# A minibinder against bacterial ribosomal protein uS2

The target was the bacterial small ribosomal subunit protein uS2.

Target sequence: MTPIAVKDLLEAGVHFGHQTKRWNPKMKPYIFGERNGIYIIDLGKTARLFRDAEQFVMQLAAEGRTLLFVGTKRQAQEAIAEEAARCGMFHVNQRWLGGLLTNFTTIQRSLARLRDLEAMETDGRYDMLSKKEIARLEKEKRKLQKNLDGIRHMERLPDAVFIVDTKHEQIAVDEARKLKIPVIGIVDTNCDPDQVNFAVPGNDDALRAIRLFASRIADAVLAGRGVRESAQAETPVAVGPDGEAVGKSGEPLRAQQRPAPAARAAAPKSEPATPASV

Starting minibinder: MSEEDEREAFELLKAMLEDPTFEKFAAAREEFLEKVDRGEYTEEERSEQFSEIIRRVVEEFRESRR

Folding the sequences together gives this model.
């Protein structure tokens, strides 16, 4: 991946501090200057710190590990969902359910409930219910779909989280910290940068800034997956003394990884090490 | 080199702070905050308006450097 350019950060408005005049003094090392109560973020530091975050994400994806994209503020919701889906990772963009990480067993039960509600529509159980009961179940189903769509196929805790606006998403930050799950956080001038493992100083209100960060993180995921798939595709199978090279199962190998909805590419693939061969 | 990137960032941010478009941003932001305090925006409108202020000033800054 090419390093993020300072010019691109400036054109996205990354350098303008948070819309409120309140700032967190811990952000002082990341501030270029202040004029008229407006804090300007040092884009040189943003570029360096974001390159570190991109490298971490690329490595994480190359190891077959998973990333959860988090952003529930209105201007982040679309970018978070779209970019997570584009790179085959998970997202939370509607509402952060308390305990999503720290009480993951309860989330798994909610996902099971959602699957059961979806099955009721096709397995004949609606035939036994009144119109009022069906309406109630459909309302519950839509609420669960809305809140859980981005983690529907997240069968285990994510290996890292990417968070837009760590103050707005304080609950998610606190849960990840408690579980020692690495956090990549876009921190505006009102955020606490010490609460995250990869603090990326930047505007968290402008649509262009949010989209730039989210799309670059998704690109890092895709780059890392490309490295993993290339390494796996290079392992030939040698069998017997002469010319009997076939696939391990005799079935066609999957030719390529597709950009997929989070539902399809949600689970990381764990493949056994292929023995060295000729 | 990272030194060239840091120099570029410094020069761009210095130019932005010294450009007349910064004063336009400051005025637009202050007017925006007054409207927020008066309750003139829904949550949706508040977010959209601030994003638009940023977009406009960045565009004007680009044009002023031609």
């Amino acid at each position: 991946m090419t390093p993020i350019a300072v010019k691109d950060l400036l054109e996205a408005g990354v350098h303008f501090g948070h819309q409120t005049k309140r700032w967190n003094p811990k952000m002082k090392p990341y501030i270029f200057g202040e004029r008229n109560g407006i804090y300007i973020i040092d884009l040189g530091k943003t570029a360096r710190l974001f390159r570190d975050a991109e490298q971490f994400v690329m490595q994480l994806a190359a190891e077959g590990r998973t990333l959860l994209f988090v952003g529930t503020k209105r201007q982040a919701q679309e970018a978070i969902a779209e970019e997570a889906a584009r790179c085959g990772m998970f997202h939370v963009n509607q509402r952060w359910l308390g305990g999503l990480l720290t009480n993951f067993t309860t989330i798994q039960r909610s996902l099971a409930r959602l699957r059961d509600l979806e099955a009721m529509e096709t397995d004949g159980r609606y035939d036994m219910l009144s119109k009022k009961e069906i309406a109630r179940l459909e309302k519950e189903k839509r609420k669960l779909q809305k809140n859980l769509d981005g983690i529907r196929h997240m069968e285990r805790l994510p290996d890292a989280v990417f968070i837009v606006d760590t103050k707005h998403e304080q609950i998610a930050v606190d849960e990840a910290r408690k579980l020692k799950i690495p956090v990549i956080g876009i921190v505006d001038t009102n955020c606490d940068p010490d609460q995250v493992n990869f603090a990326v100083p930047g505007n968290d209100d402008a649509l262009r800034a949010i989209r730039l960060f989210a799309s670059r993180i998704a690109d890092a995921v895709l780059a890392g997956r490309g490295v993993r798939e290339s390494a796996q595709a290079e392992t030939p199978v040698a069998v017997g003394p002469d010319g009997e090279a076939v696939g391990k199962s005799g079935e066609p190998l999957r030719a390529q990884q597709r950009p997929a909805p989070a539902a399809r590419a949600a689970a990381p693939k764990s493949e056994p090490a292929t023995p060295a061969s000729v | 080199m990272s030194e060239e990137d840091e120099r570029e960032a410094f020069e761009l941010l210095k130019a932005m702070l010294e450009d007349p478009t910064f004063e336009k941003f400051a005025a637009a932001r202050e007017e925006f905050l007054e409207k927020v305090d008066r309750g003139e925006y829904t949550e949706e409108e508040r977010s959209e308006q601030f994003s638009e202020i940023i977009r406009r000033v960045v565009e004007e800054f680009r044009e002023s450097r031609r």

Nothing was tested at the bench, and all structures and effects on binding are a model's predictions.

## Helix 3 beside the target's Q19

Trial 1 made R46F in the binder's third helix, and the design ranked far lower than the starting reference. The arginine had rested against the target's Q19 and hydrogen-bonded to it, whereas phenylalanine only grazed the target's Q75. The binder's R29 and E30 also lost polar links to target residues 19 to 21. A ring that cannot make such bonds probably suited this polar edge poorly.

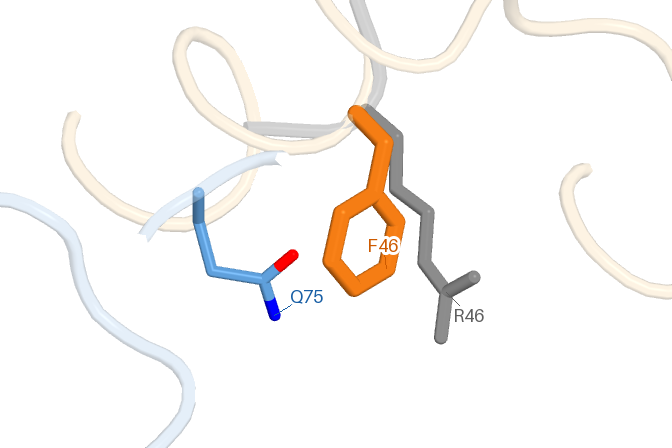
R46F near the target's Q75, with the old binder laid onto the new pose, the old side chain gray, the new one orange and target residues blue. Here and below, any dashes link polar atoms that lie close in one sampled model; the description keeps to bonds found in a majority of the models.

## Helix 1 and the target's F32 and L43

In trial 2, L13W in helix 1 was expected to hurt badly. Leucine had nestled among the target's H15, F32, D42 and L43, but with tryptophan the model could not place the binder reliably. The site was presumably too tight for so large a ring.

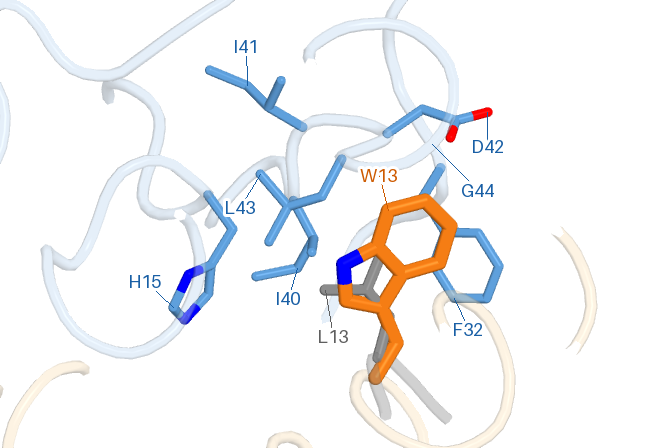
L13W with the target's H15, F32 and I40 to G44.

Trial 3 introduced A9L, one turn earlier, and the modelled interaction became much weaker. Leucine kept alanine's contact with the target's V6 and reached L43 as well. However, the binder's L13 lost the target's H15 and L43, and its D5 lost a salt bridge to R51. The added bulk seems to have unseated its neighbours.

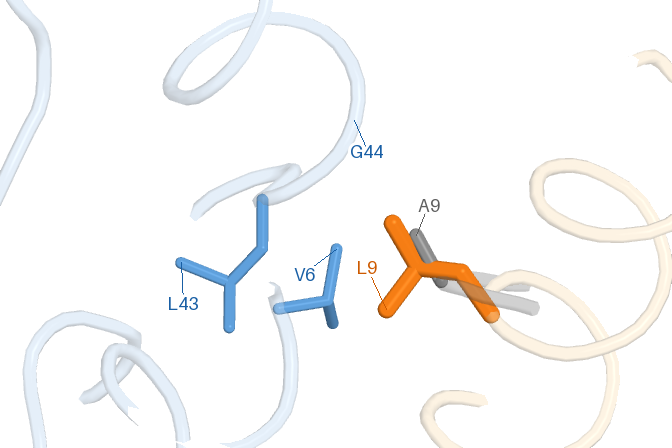
A9L with the target's V6, L43 and G44.

With L13N, trial 4 ranked higher and became the reference. Asparagine gave up the target's H15 but stayed against F32, D42 and L43, and it added hydrogen bonds to the backbone of I41 and L43. Its short amide can both donate and accept such bonds, so it probably satisfied backbone groups that leucine could only cover.

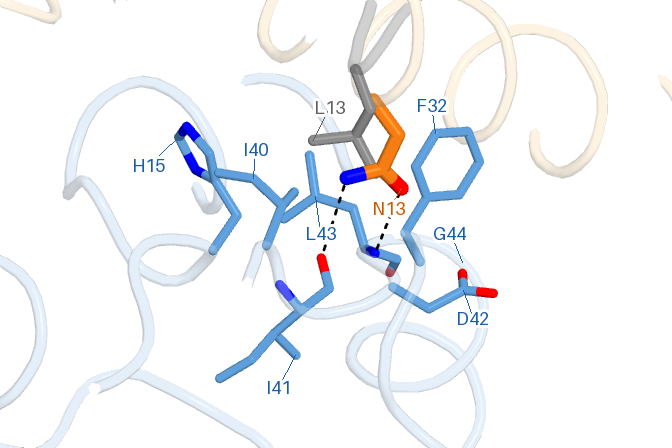
L13N with the target's H15, F32 and I40 to G44.

## Along helices 1 and 3

Trial 5 combined M1R at the N-terminus, L12I in helix 1 and S51F in helix 3, and ranked far below the reference. Methionine had lain across the target's G44, A47, R48 and R51; arginine, possibly repelled by those positive charges, found no lasting partner. I12 retained contact with the target's L10. F51 leaned on the target's R208 but lacked serine's hydrogen bond to the L207 backbone. The cost could not be assigned to one mutation.

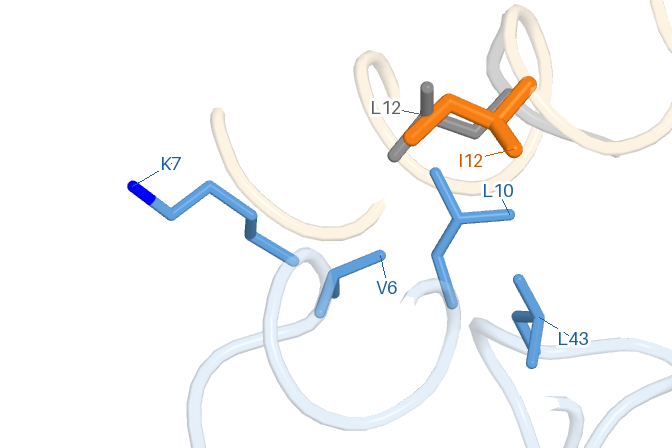
L12I with the target's V6, K7, L10 and L43.

E44D in helix 3, the mutation of trial 6, left the ranking about level and was not kept. Aspartate preserved glutamate's contact and salt bridge with the target's R74, suggesting that either length of acid would serve.

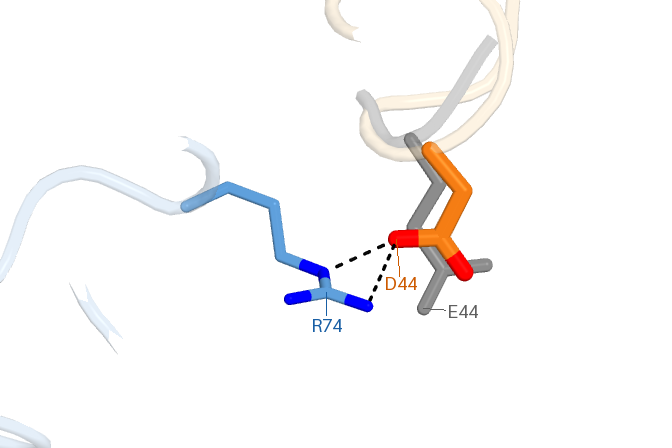
E44D with the target's R74.

## Helix 2 and the target's N36

Trial 7 placed A26W in helix 2, and the modelled interaction weakened sharply. Alanine had touched only the target's N36, while tryptophan spread over F16, R35, N36, I38 and I40. Meanwhile the binder's N13, K14 and M16 lost contacts with the target's D42, F32 and H15, respectively. The ring may have won its new surface by displacing helix 1.

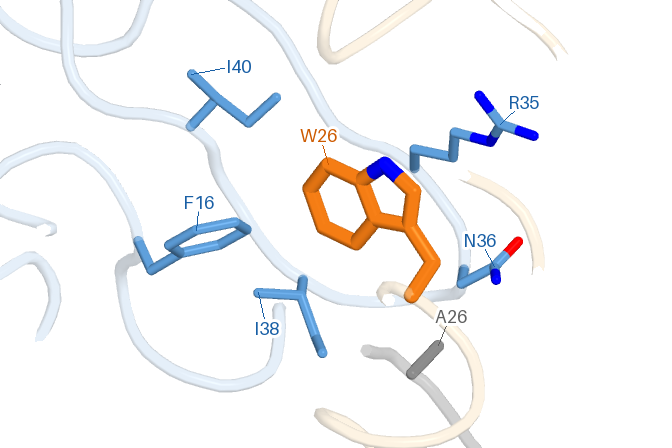
A26W with the target's F16, R35, N36, I38 and I40.

## Contacts across the binder

Trial 8 brought together M1N, K14Q in helix 1 and F61R in helix 3, and was expected to hurt severely. No dependable binding arrangement emerged. In the reference, M1 had covered the target's helix around A47, K14 had lain against its F32, and F61 against its L10. Each replacement offered less nonpolar surface, a plausible explanation, although their separate effects were unknown.

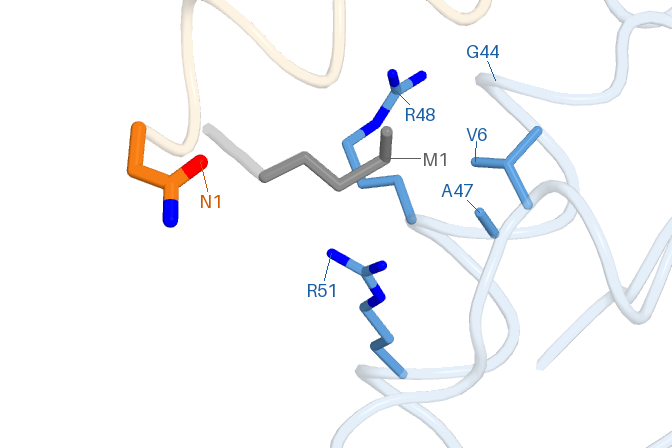
M1N with the target's V6, G44, A47, R48 and R51, the variant laid onto the earlier design's pose.

In trial 9, V57I in helix 3 made no appreciable difference to the ranking. Both side chains merely brushed the target's F16, so the extra carbon apparently found little to fill. Valine stayed.

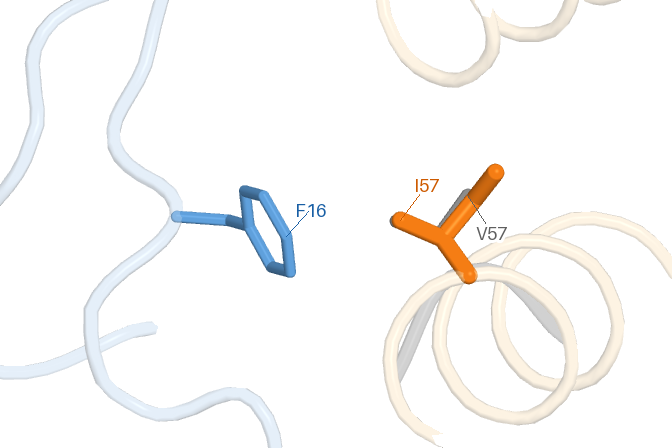
V57I with the target's F16.

Trial 10 tested E6Y in helix 1 and ranked alongside the reference. Glutamate had no regular partner, and tyrosine only skimmed the target's G44 and R48. The position seemed too peripheral to matter much, and the mutation was dropped.

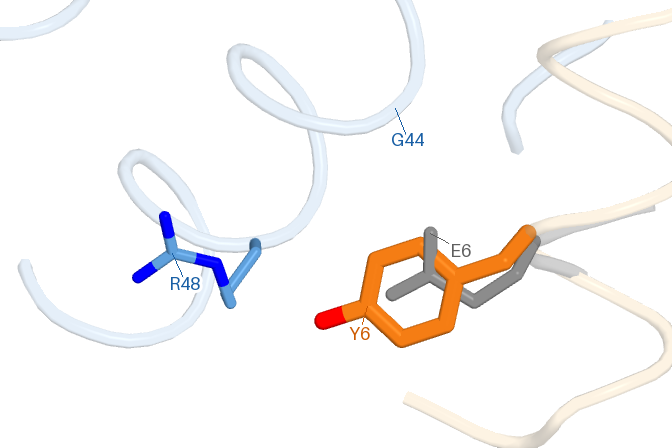
E6Y with the target's G44 and R48.

N13L and E18I in helix 1 joined R29T in helix 2 for trial 11, which ranked much lower. The binder's placement became uncertain. Previously N13 had bonded to the target's I41 and L43 backbone, E18 had bonded through its own backbone to R35, and R29 had rested on I38. The starting design had docked with L13, so that reversal alone probably did not explain the collapse.

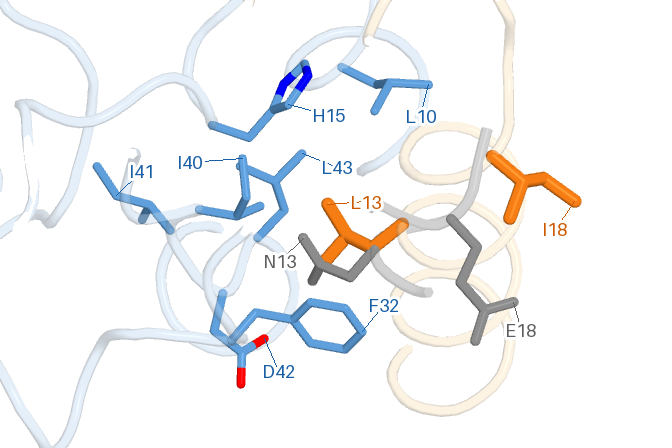
N13L and E18I with the target's L10, H15, F32 and I40 to L43.

## Helix 3 and the target's residues 203 to 208

Trial 12 made R55Q in helix 3, with essentially no change in the modelled interaction. Arginine had sat close to the like-charged R208 of the target. Glutamine removed that pairing and hydrogen-bonded to R208 and the target's A12 backbone. Contacts lost by the binder's N13 and L17 may have offset the gain, and the mutation was not retained.

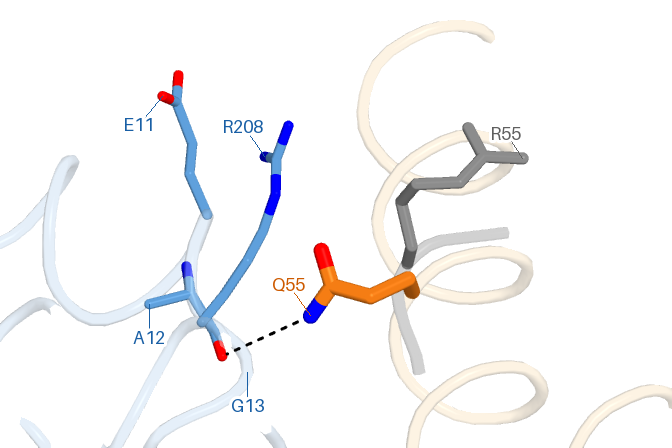
R55Q with the target's E11, A12, G13 and R208.

Trial 13 paired E31A in helix 2 with E44D and F50Y in helix 3, and the modelled interaction grew stronger. All three entered the reference. Position 31 had no persistent target contact before or after, and D44 maintained the salt bridge to the target's R74. Y50 kept phenylalanine's contact with the target's D205 and added Q19. A hydroxyl-bearing ring plausibly suited these polar neighbours, and E44D alone had been neutral, but F50Y was never tested by itself.

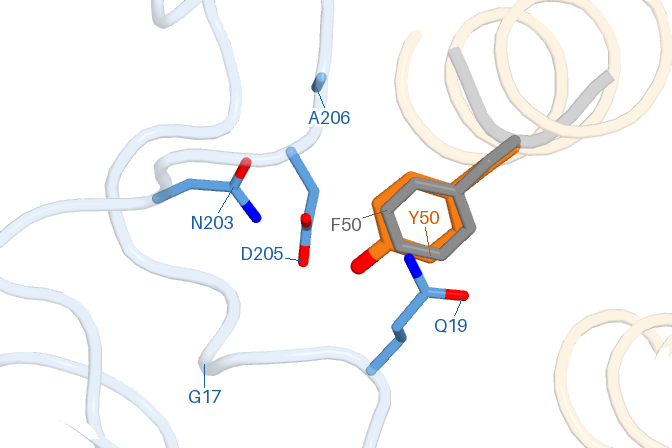
F50Y with the target's G17, Q19, N203, D205 and A206.

## The central contacts and their margins

Trial 14 changed all three helices through N13Q, R29Y and I54V, and ranked lower. The longer Q13 still bonded to the target's L43 backbone but missed I41. Y29 stayed on the target's I38 while losing arginine's hydrogen bonds to the H18 and Q19 backbone. V54, like isoleucine, touched the target's F16 and A206. The missing bonds offered a likely reason, without singling out a mutation.

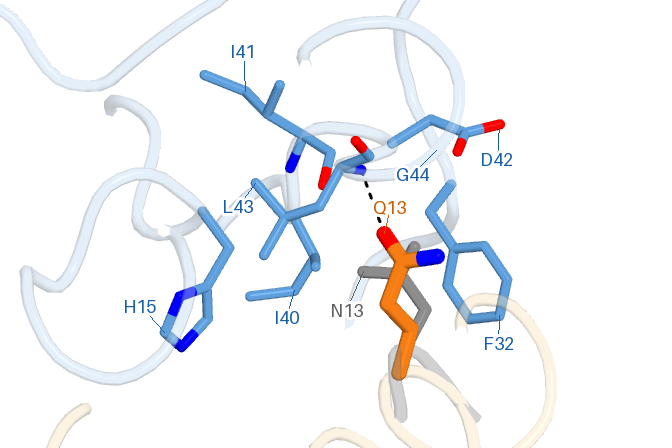
N13Q with the target's H15, F32 and I40 to G44.

A28R in helix 2 was expected to help in trial 15, and it was carried forward. Neither residue made a sustained contact with the target, so direct contacts did not explain the gain. Elsewhere, the binder's L17 reached the target's I40 and Y50 hydrogen-bonded to N203, while R29 lost its bond to the H18 backbone. Any benefit was probably indirect.

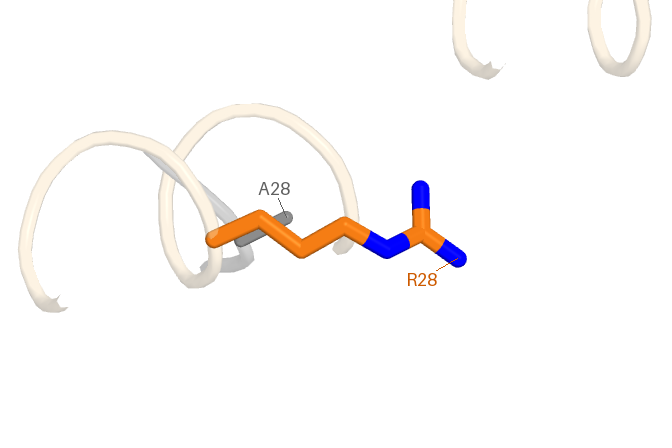
A28R, with no target residue close enough to be drawn.

Trial 16 made R46S in helix 3 and ranked about even with the reference, which stayed unchanged. By then the arginine was only glancing off the target's Q75, and serine hydrogen-bonded to Q19. Set beside R46F, tested in an earlier background, this suggested that polarity mattered more here than length or charge.

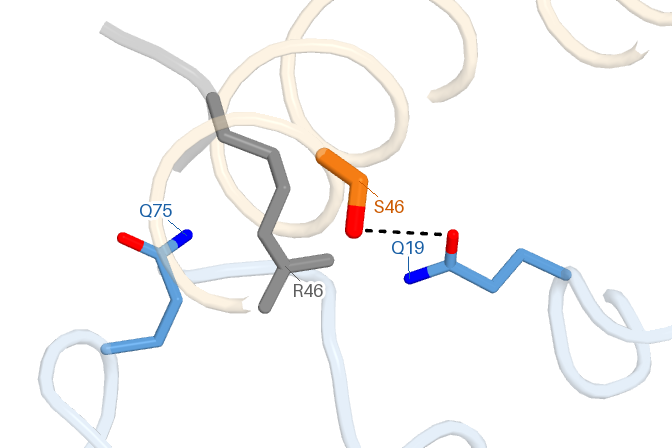
R46S with the target's Q19 and Q75.

## The complex as a whole

The best design came from trial 15 and carried L13N, A28R, E31A, E44D and F50Y. It ranked far above the start, with a confidently predicted interface.

Final sequence: MSEEDEREAFELNKAMLEDPTFEKFAARREAFLEKVDRGEYTEDERSEQYSEIIRRVVEEFRESRR

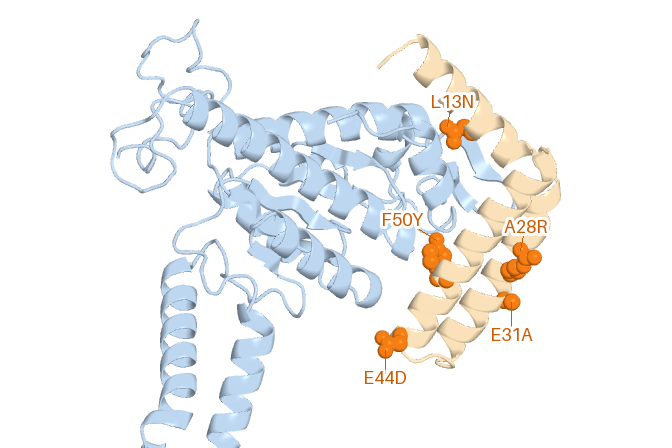
The final complex, with the target pale blue, the binder pale orange and side chains that differ from the start as orange spheres.

The predictions favored a nonpolar framework held by well-placed polar groups. The binder's F10 and L17 covered the target's F32; M16, F25 and I54 surrounded its F16; F22 met its I38 and I40; and F61 met its L10. Most of these were never varied alone. The clearest preference was for asparagine at binder position 13, within reach of the target's I41 and L43 backbone.

Around this framework, the predictions favored an acid at binder position 44 facing the target's R74, a polar residue at 46 and, for unclear reasons, arginine at 28. Support for the binder's M1, R29, Y50 and S51 was more tentative, since it came from combined mutations. Positions 6, 55 and 57 tolerated the substitutions tried. The changes to avoid were added bulk at 9, 13 or 26 and phenylalanine at 46: even when a larger side chain touched more of the target, its neighbours could lose their hold.